# Substitutions in a minibinder against Bacterioplanoides cytochrome c

The target is cytochrome c from Bacterioplanoides.

Target sequence: MRLLTVTTAALLLFTHTGQADTAPIDSRQVVELNKEQQAFVLDHMKSMLETISTIQSDLAQGQAELVAQRVKALKTNEHQNKPRGLGKSFPKGFRAMSQQMNQHWEVLLKPTTDDKKIQQELHLILNQCNACHRSYQLKR

Starting binder sequence: DIEDLIEDYFDEGVDRFFRRLNQLGIFVNELLSSGEFREFLEDAERKLRRRVLKKGGKVSPEEIRRLAFEAFMEAFREALRRRRR

Modelled complex:
Amino acid sequence: MRLLTVTTAALLLFTHTGQADTAPIDSRQVVELNKEQQAFVLDHMKSMLETISTIQSDLAQGQAELVAQRVKALKTNEHQNKPRGLGKSFPKGFRAMSQQMNQHWEVLLKPTTDDKKIQQELHLILNQCNACHRSYQLKR
Amino acid sequence: DIEDLIEDYFDEGVDRFFRRLNQLGIFVNELLSSGEFREFLEDAERKLRRRVLKKGGKVSPEEIRRLAFEAFMEAFREALRRRRR
């Protein structure tokens, strides 16, 4: 049963994702949010990507000292705009992945000029973005 | 109810587990692929539930925190063992 389940699921995901544009065999868990919550989550994801891009530009210009204020701005905006009850709307695995990602953002809140450390934290943040995006989808 | 407590302690347990490992320079989301990471979290929840139910009766917050950390460590070790194969 375990051998069949693993083999079948892997084959179905491999073959069906290549053959179907919809996600009827999509193993990603649907996250159900109300309109306000969904708008915030989508906007915050864009804000995180923009912040990563800005941090990369800061590093390319030798301005690592600006990184902490970029992250502070991101966190301030999140705090000011986060809808009530959002955390309870997430599956526990989603919250866990968000918590792991946020711990790496927290490291970047501390001022530093260590470019290698900043790059390492960005890499770990992006790893978590990928893990979450391969595991969950928002309901339309 | 016991399910709400398990969910709350799962959330606290994952935060403490990742924080401890990250401080040691051990990054689970680098060592496990996306699918392995999700499987690890599901396994950790099952292990936590099993440990809480085995204790039966009242379990102190300190005991549940310890059980959660143990569940996450066990799930992590098993995920790493599966990776070696």

All structures and binding effects described here are computed predictions, not experimental findings.

1. What does G35P do in the binder's second helix? The candidate is a far poorer predicted binder. Gly35 has no steady contact with the target, and with proline the binder cannot be placed reliably. Proline may distort the helix at this point.

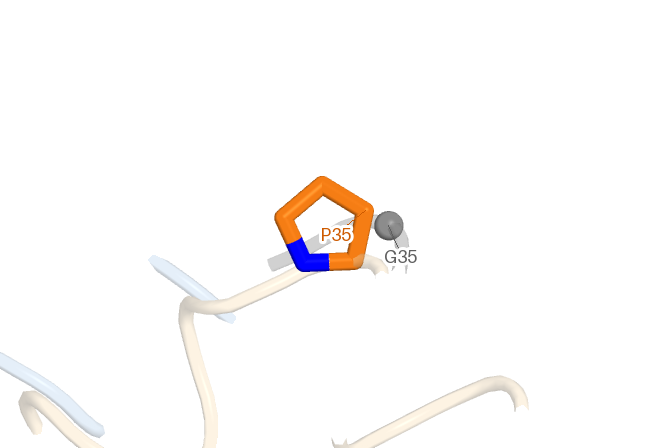
G35P laid onto the earlier pose, with no target residue near enough to draw; close-ups show the old side chain in gray, the new in orange and target residues in blue. Dashes in these pictures mark polar contacts in a single prediction; the text counts only contacts that most of the models share.

2. How does F10I fare in the first helix? It comes out far behind in the prediction. Phe10 rests against target Lys92, whereas isoleucine leaves the binding pose uncertain. A broad ring probably covers the lysine's hydrocarbon stem better than a short, branched side chain.

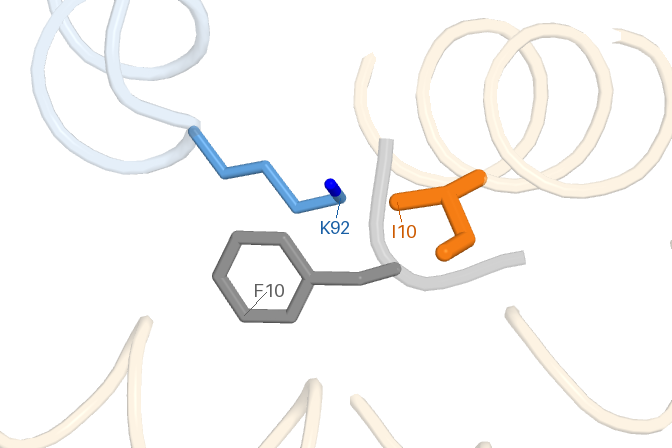
F10I beside target Lys92.

3. What is the effect of F18H, further along that helix? The predicted effect is negative. Phe18 lies against target Gln100, and no dependable pose emerges with histidine. The smaller, more polar ring may be a poor packing partner.

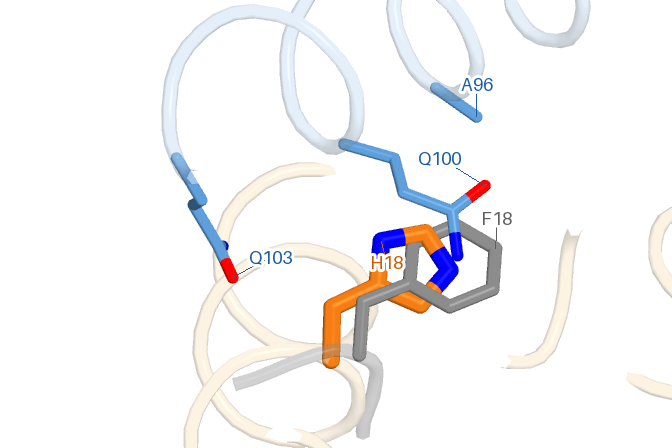
F18H with target Ala96, Gln100 and Gln103.

4. How does V14A in the first helix compare? It is a better predicted binder and becomes the working design. Val14 packs against target Ala96, while alanine only grazes Ala96 and Gln99. However, binder Phe18 now reaches Ala96, Asn29 meets target Gln100, and the backbone of Asp11 hydrogen-bonds to target Gln99. Removing bulk seems to let the helix settle closer.

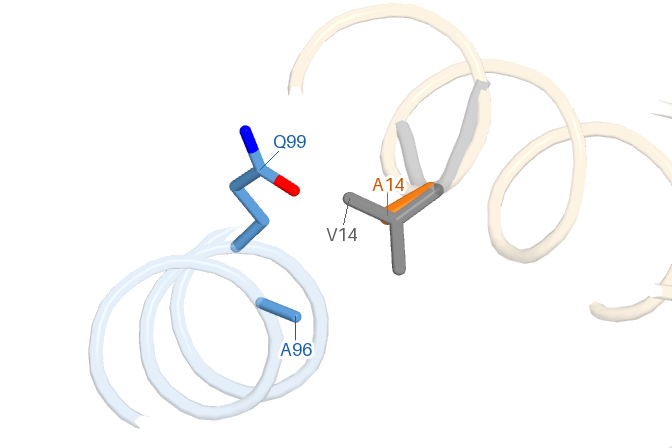
V14A near target Ala96 and Gln99.

5. What happens with R19K in the first helix? The candidate is inferior by the score. Lysine keeps the packing and backbone hydrogen bond to target Gln103 but loses the salt bridge to target Glu106. Arginine's longer reach and broader charged tip probably suit that gap.

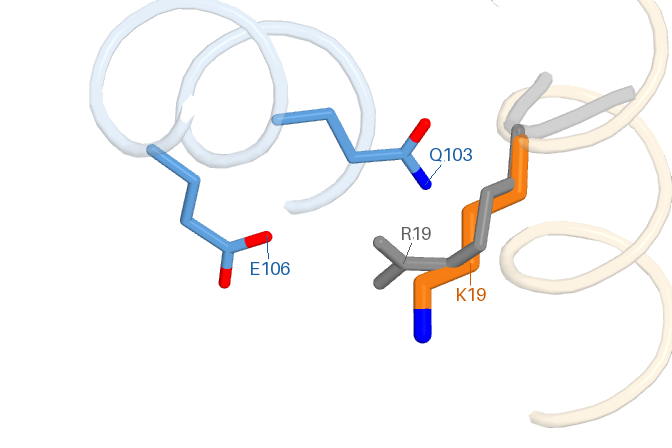
R19K with target Gln103 and Glu106.

6. Does D15A in the first helix make a difference? The prediction is essentially unchanged, and Asp15 stays. Alanine gives up the side-chain hydrogen bond to target Gln103, while the backbone bonds to target Gln99 and Gln103 persist. The side-chain bond appears to add little.

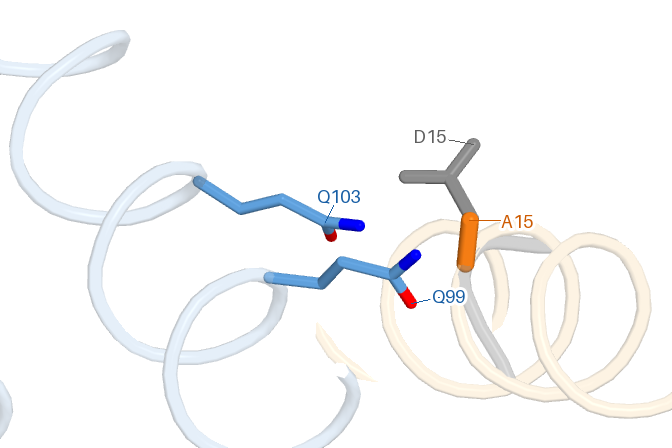
D15A beside target Gln99 and Gln103.

7. Where does E45D in the second helix leave the design? It comes out ahead in the prediction and is carried forward. Both acids pack against target Lys92 and form a salt bridge with it, so the local contacts do not explain the gain. Farther away, binder Asn29 adds a hydrogen bond to target Gln100, perhaps through a small shift in the pose.

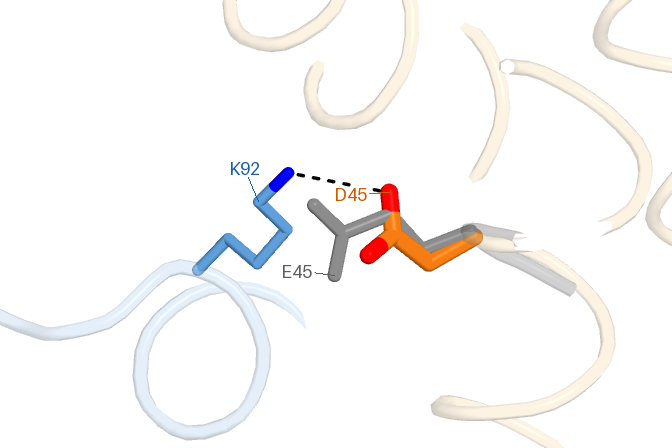
E45D beside target Lys92.

8. What does S34P do near the start of the second helix? The predicted effect is positive, and Pro34 joins the working design. Serine touches target Ala131 and Arg134, and proline extends that packing to Asn130. Its ring offers more nonpolar surface, and a helix often accepts proline at its beginning, which may explain the contrast with G35P.

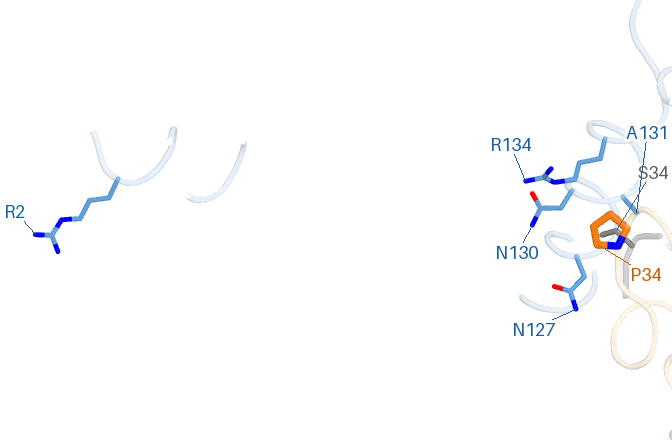
S34P with target Arg2, Asn127, Asn130, Ala131 and Arg134.

9. How does F27L fare in the loop between the helices? This is a much poorer predicted binder. Phe27 spans target His104 and Leu124, but leucine reaches only Leu124. Binder Asn29 also loses its hydrogen bond to target Gln100, and Pro34 its contact with target Asn130. The aromatic ring may anchor the whole loop.

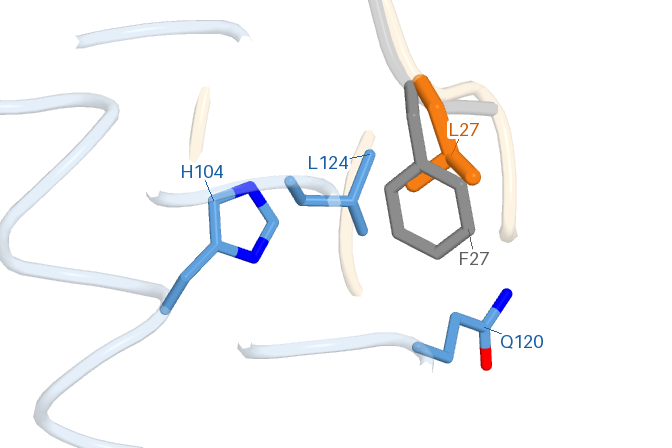
F27L with target His104, Gln120 and Leu124.

10. What follows from E7R in the first helix? It comes out behind in the prediction. Glu7 forms a salt bridge with target Arg95, while arginine still packs there but sets positive charge against positive charge, a likely penalty. In the binder's loop, Asn29 and Glu30 lose their hydrogen bonds to target Gln100 and Asn127, respectively.

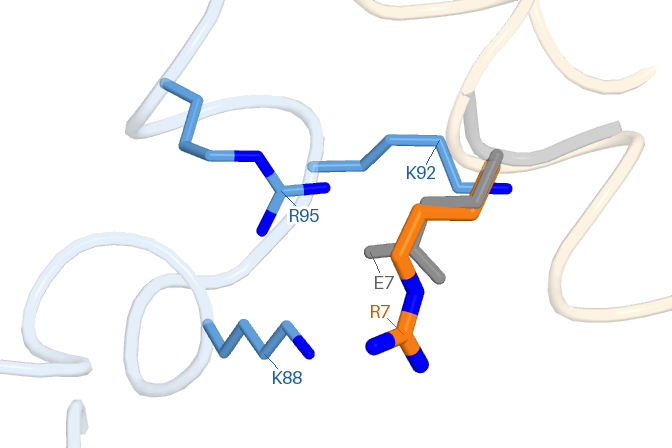
E7R near target Lys88, Lys92 and Arg95.

11. What does F18H do in the present working design? The predicted effect is strongly negative. Phe18 now covers target Ala96 and Gln100, and histidine retains only Gln100. Despite new packing in the loop, the backbones of binder Asp11 and Asp15 lose their hydrogen bonds to target Gln99, and Asn22 its bond to Gln100. Both tests suggest a need for the larger, nonpolar ring.

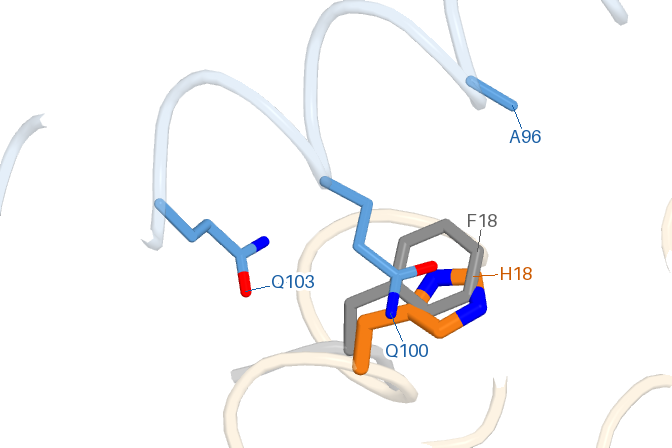
F18H with target Ala96, Gln100 and Gln103.

12. How does N22T compare, late in the first helix? It is far inferior by the score. Asn22 hydrogen-bonds to target Gln100 and Gln103, but threonine only to Gln103. The backbone of binder Val28 picks up Gln100, yet Asp15 and Arg19 lose their hydrogen bonds to Gln103. Asparagine's amide seems to hold the helix in register with these glutamines.

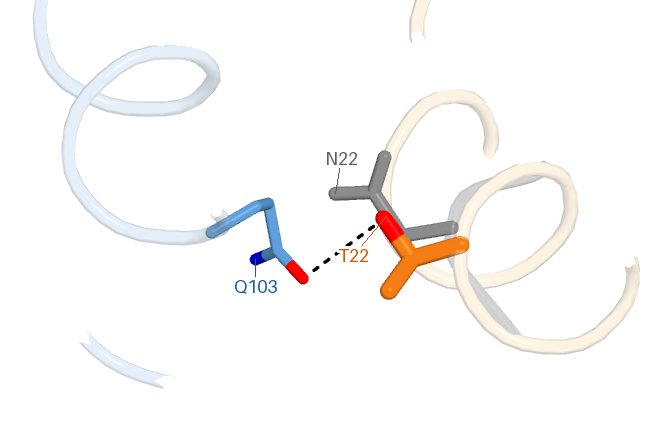
N22T beside target Gln103, with the old binder laid onto the new pose.

13. What is the effect of E30L in the loop? The candidate falls far behind in the prediction. Glu30 hydrogen-bonds to target His123 and Asn127, whereas leucine merely brushes them and Leu124. Such light packing apparently cannot replace the polar contacts.

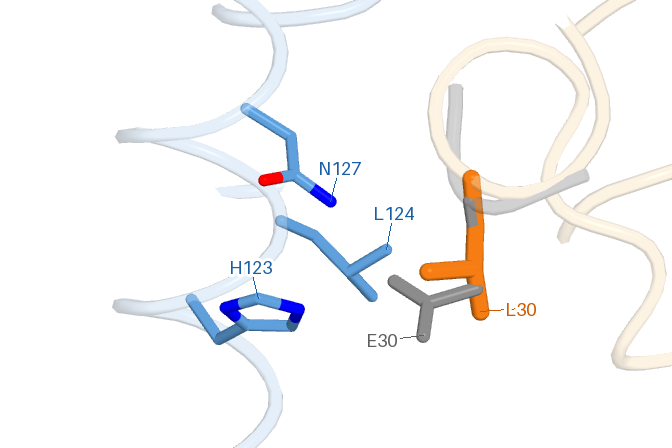
E30L with target His123, Leu124 and Asn127.

14. And what of E7H in the first helix? It is a much poorer predicted binder. Histidine packs against target Lys92 and hydrogen-bonds to Arg95, but the salt bridge is gone, as are the bonds from binder Asp15 to target Gln99 and from Asn29 to Gln100. With E7R, this suggests that negative charge matters here, though charge does not explain why histidine costs more than arginine.

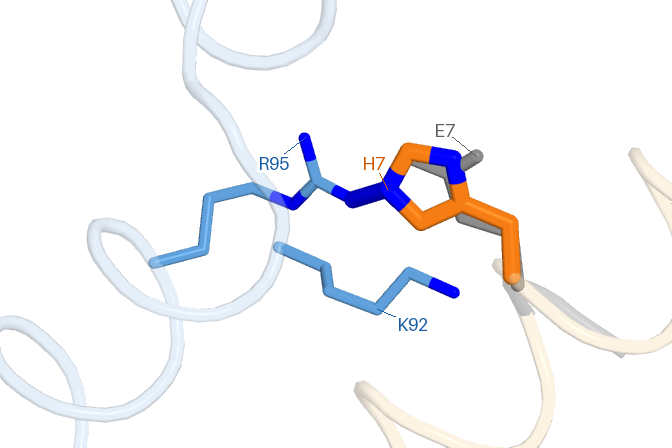
E7H beside target Lys92 and Arg95.

15. How does D11W fare in the same helix? The predicted effect is large and negative. Tryptophan spreads over target Lys92, Arg95 and Ala96 and keeps the backbone bond to Gln99, but forfeits aspartate's salt bridge to Arg95. Binder Glu7 loses its hold on Arg95 too, and Asp15 its bond to Gln99. The extra packing seems a poor trade for the charge pairing.

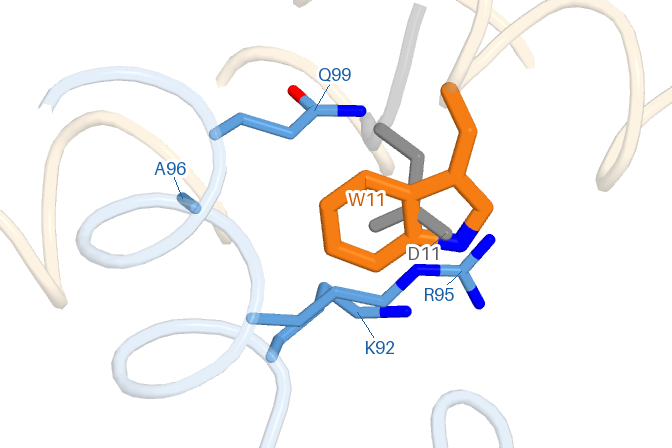
D11W with target Lys92, Arg95, Ala96 and Gln99.

16. What changes with E7D in the first helix? The candidate is about level by the score, so Glu7 is retained. The shorter acid leaves target Arg95 and forms a salt bridge with Lys92 instead. Either basic partner appears to serve, provided this position stays acidic.

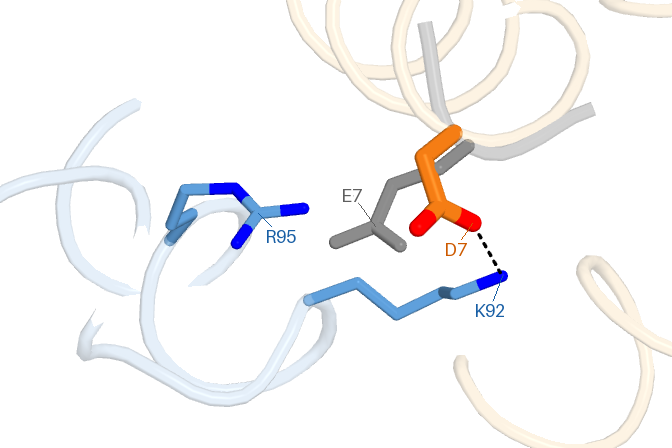
E7D beside target Lys92 and Arg95.

17. What does R19H do in the first helix? It is inferior by the score. Histidine keeps the backbone bond to target Gln103 but loses both the packing there and the salt bridge to Glu106. Lysine also misses Glu106, which points to that pairing as arginine's advantage.

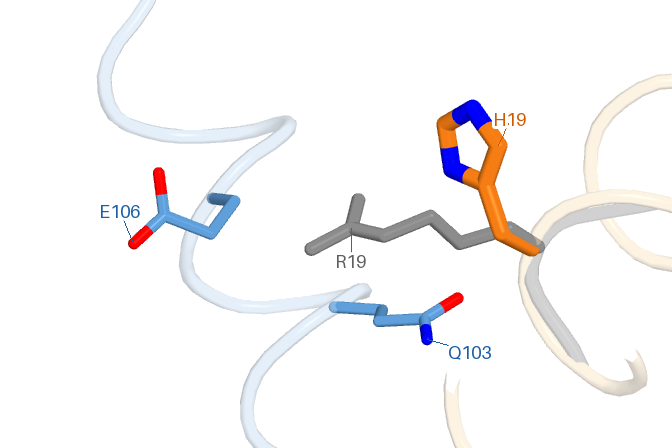
R19H with target Gln103 and Glu106.

18. How does R38T in the second helix compare? It comes out far behind in the prediction. Arg38 packs against target Ser135 and reaches across to hydrogen-bond with the backbone of target Ser27. Threonine only hydrogen-bonds to Ser135, and binder Glu30 loses its bond to target Asn127. Length probably matters for linking these parts of the target.

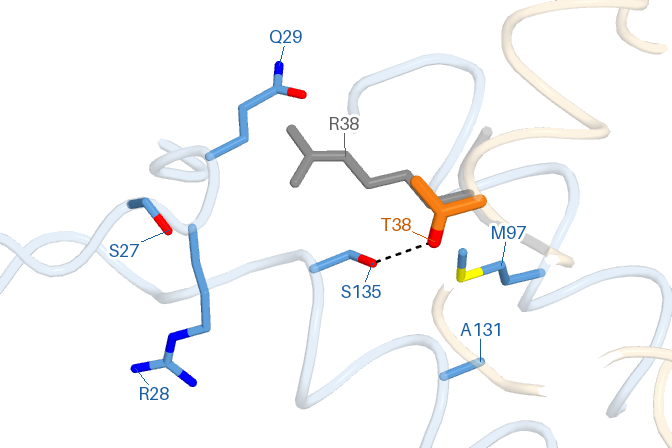
R38T with target Ser27, Arg28, Gln29, Met97, Ala131 and Ser135.

19. What is the effect of D15Q in the first helix? The predicted effect is neutral, and Asp15 remains. Like alanine, glutamine drops the side-chain bond to target Gln103 while preserving the backbone bonds to Gln99 and Gln103. This position seems to contribute mainly through its backbone.

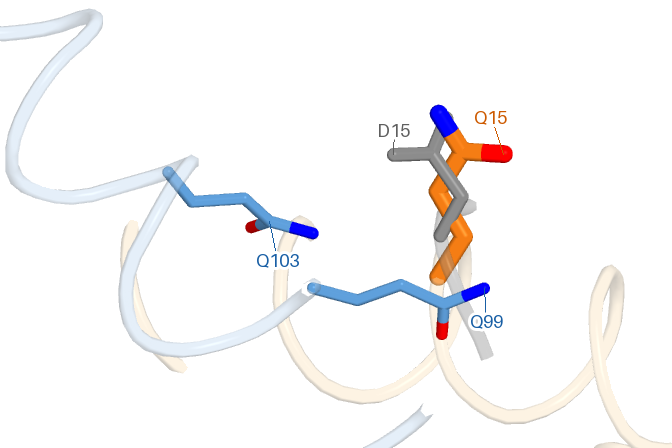
D15Q beside target Gln99 and Gln103.

The best design overall carries V14A, S34P and E45D. It is a far better predicted binder than the starting design, and its interface is modelled with confidence.

Final binder sequence: DIEDLIEDYFDEGADRFFRRLNQLGIFVNELLSPGEFREFLEDADRKLRRRVLKKGGKVSPEEIRRLAFEAFMEAFREALRRRRR

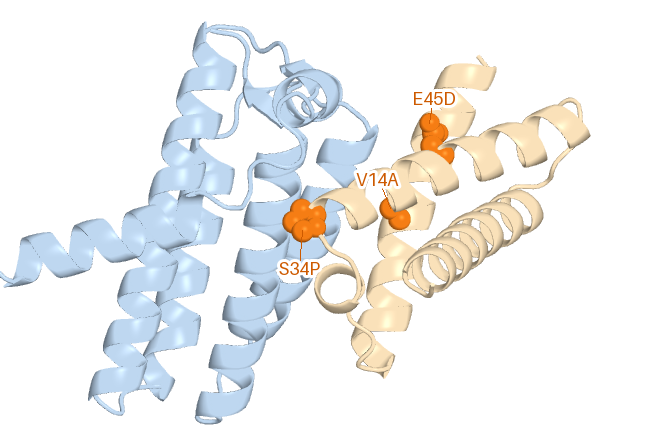
The whole final complex, with the target in pale blue, the binder in pale orange and the side chains that differ from the start as orange spheres.

What does this target want from a binder? Facing its basic Lys92 and Arg95, the predictions favor acids: glutamate or aspartate at binder position 7, and aspartate at 11 and 45. Around target Ala96, they favor a small alanine at 14 between phenylalanines at 10 and 18. Binder Asn22 suits target Gln100 and Gln103, and Arg19 supplies the reach to target Glu106, while position 15 tolerates aspartate, alanine or glutamine.

In the binder's loop, the predictions favor Phe27 against target His104 and Leu124, and the polar Glu30 against target His123 and Asn127. In the second helix, they favor Pro34 over target Asn130, Ala131 and Arg134, and the long Arg38 between target Ser135 and Ser27. Binder Asn29, Phe37 and Leu41 also carry the modelled interface, though no alternatives are tested there.

The predictions argue against losing the acids that face target Arg95, trading the binder's contacting phenylalanines for smaller residues, replacing its arginines at 19 and 38 with shorter side chains, and putting proline at 35. They also disfavor threonine at 22 and leucine at 30, where hydrogen bonds to the target are lost.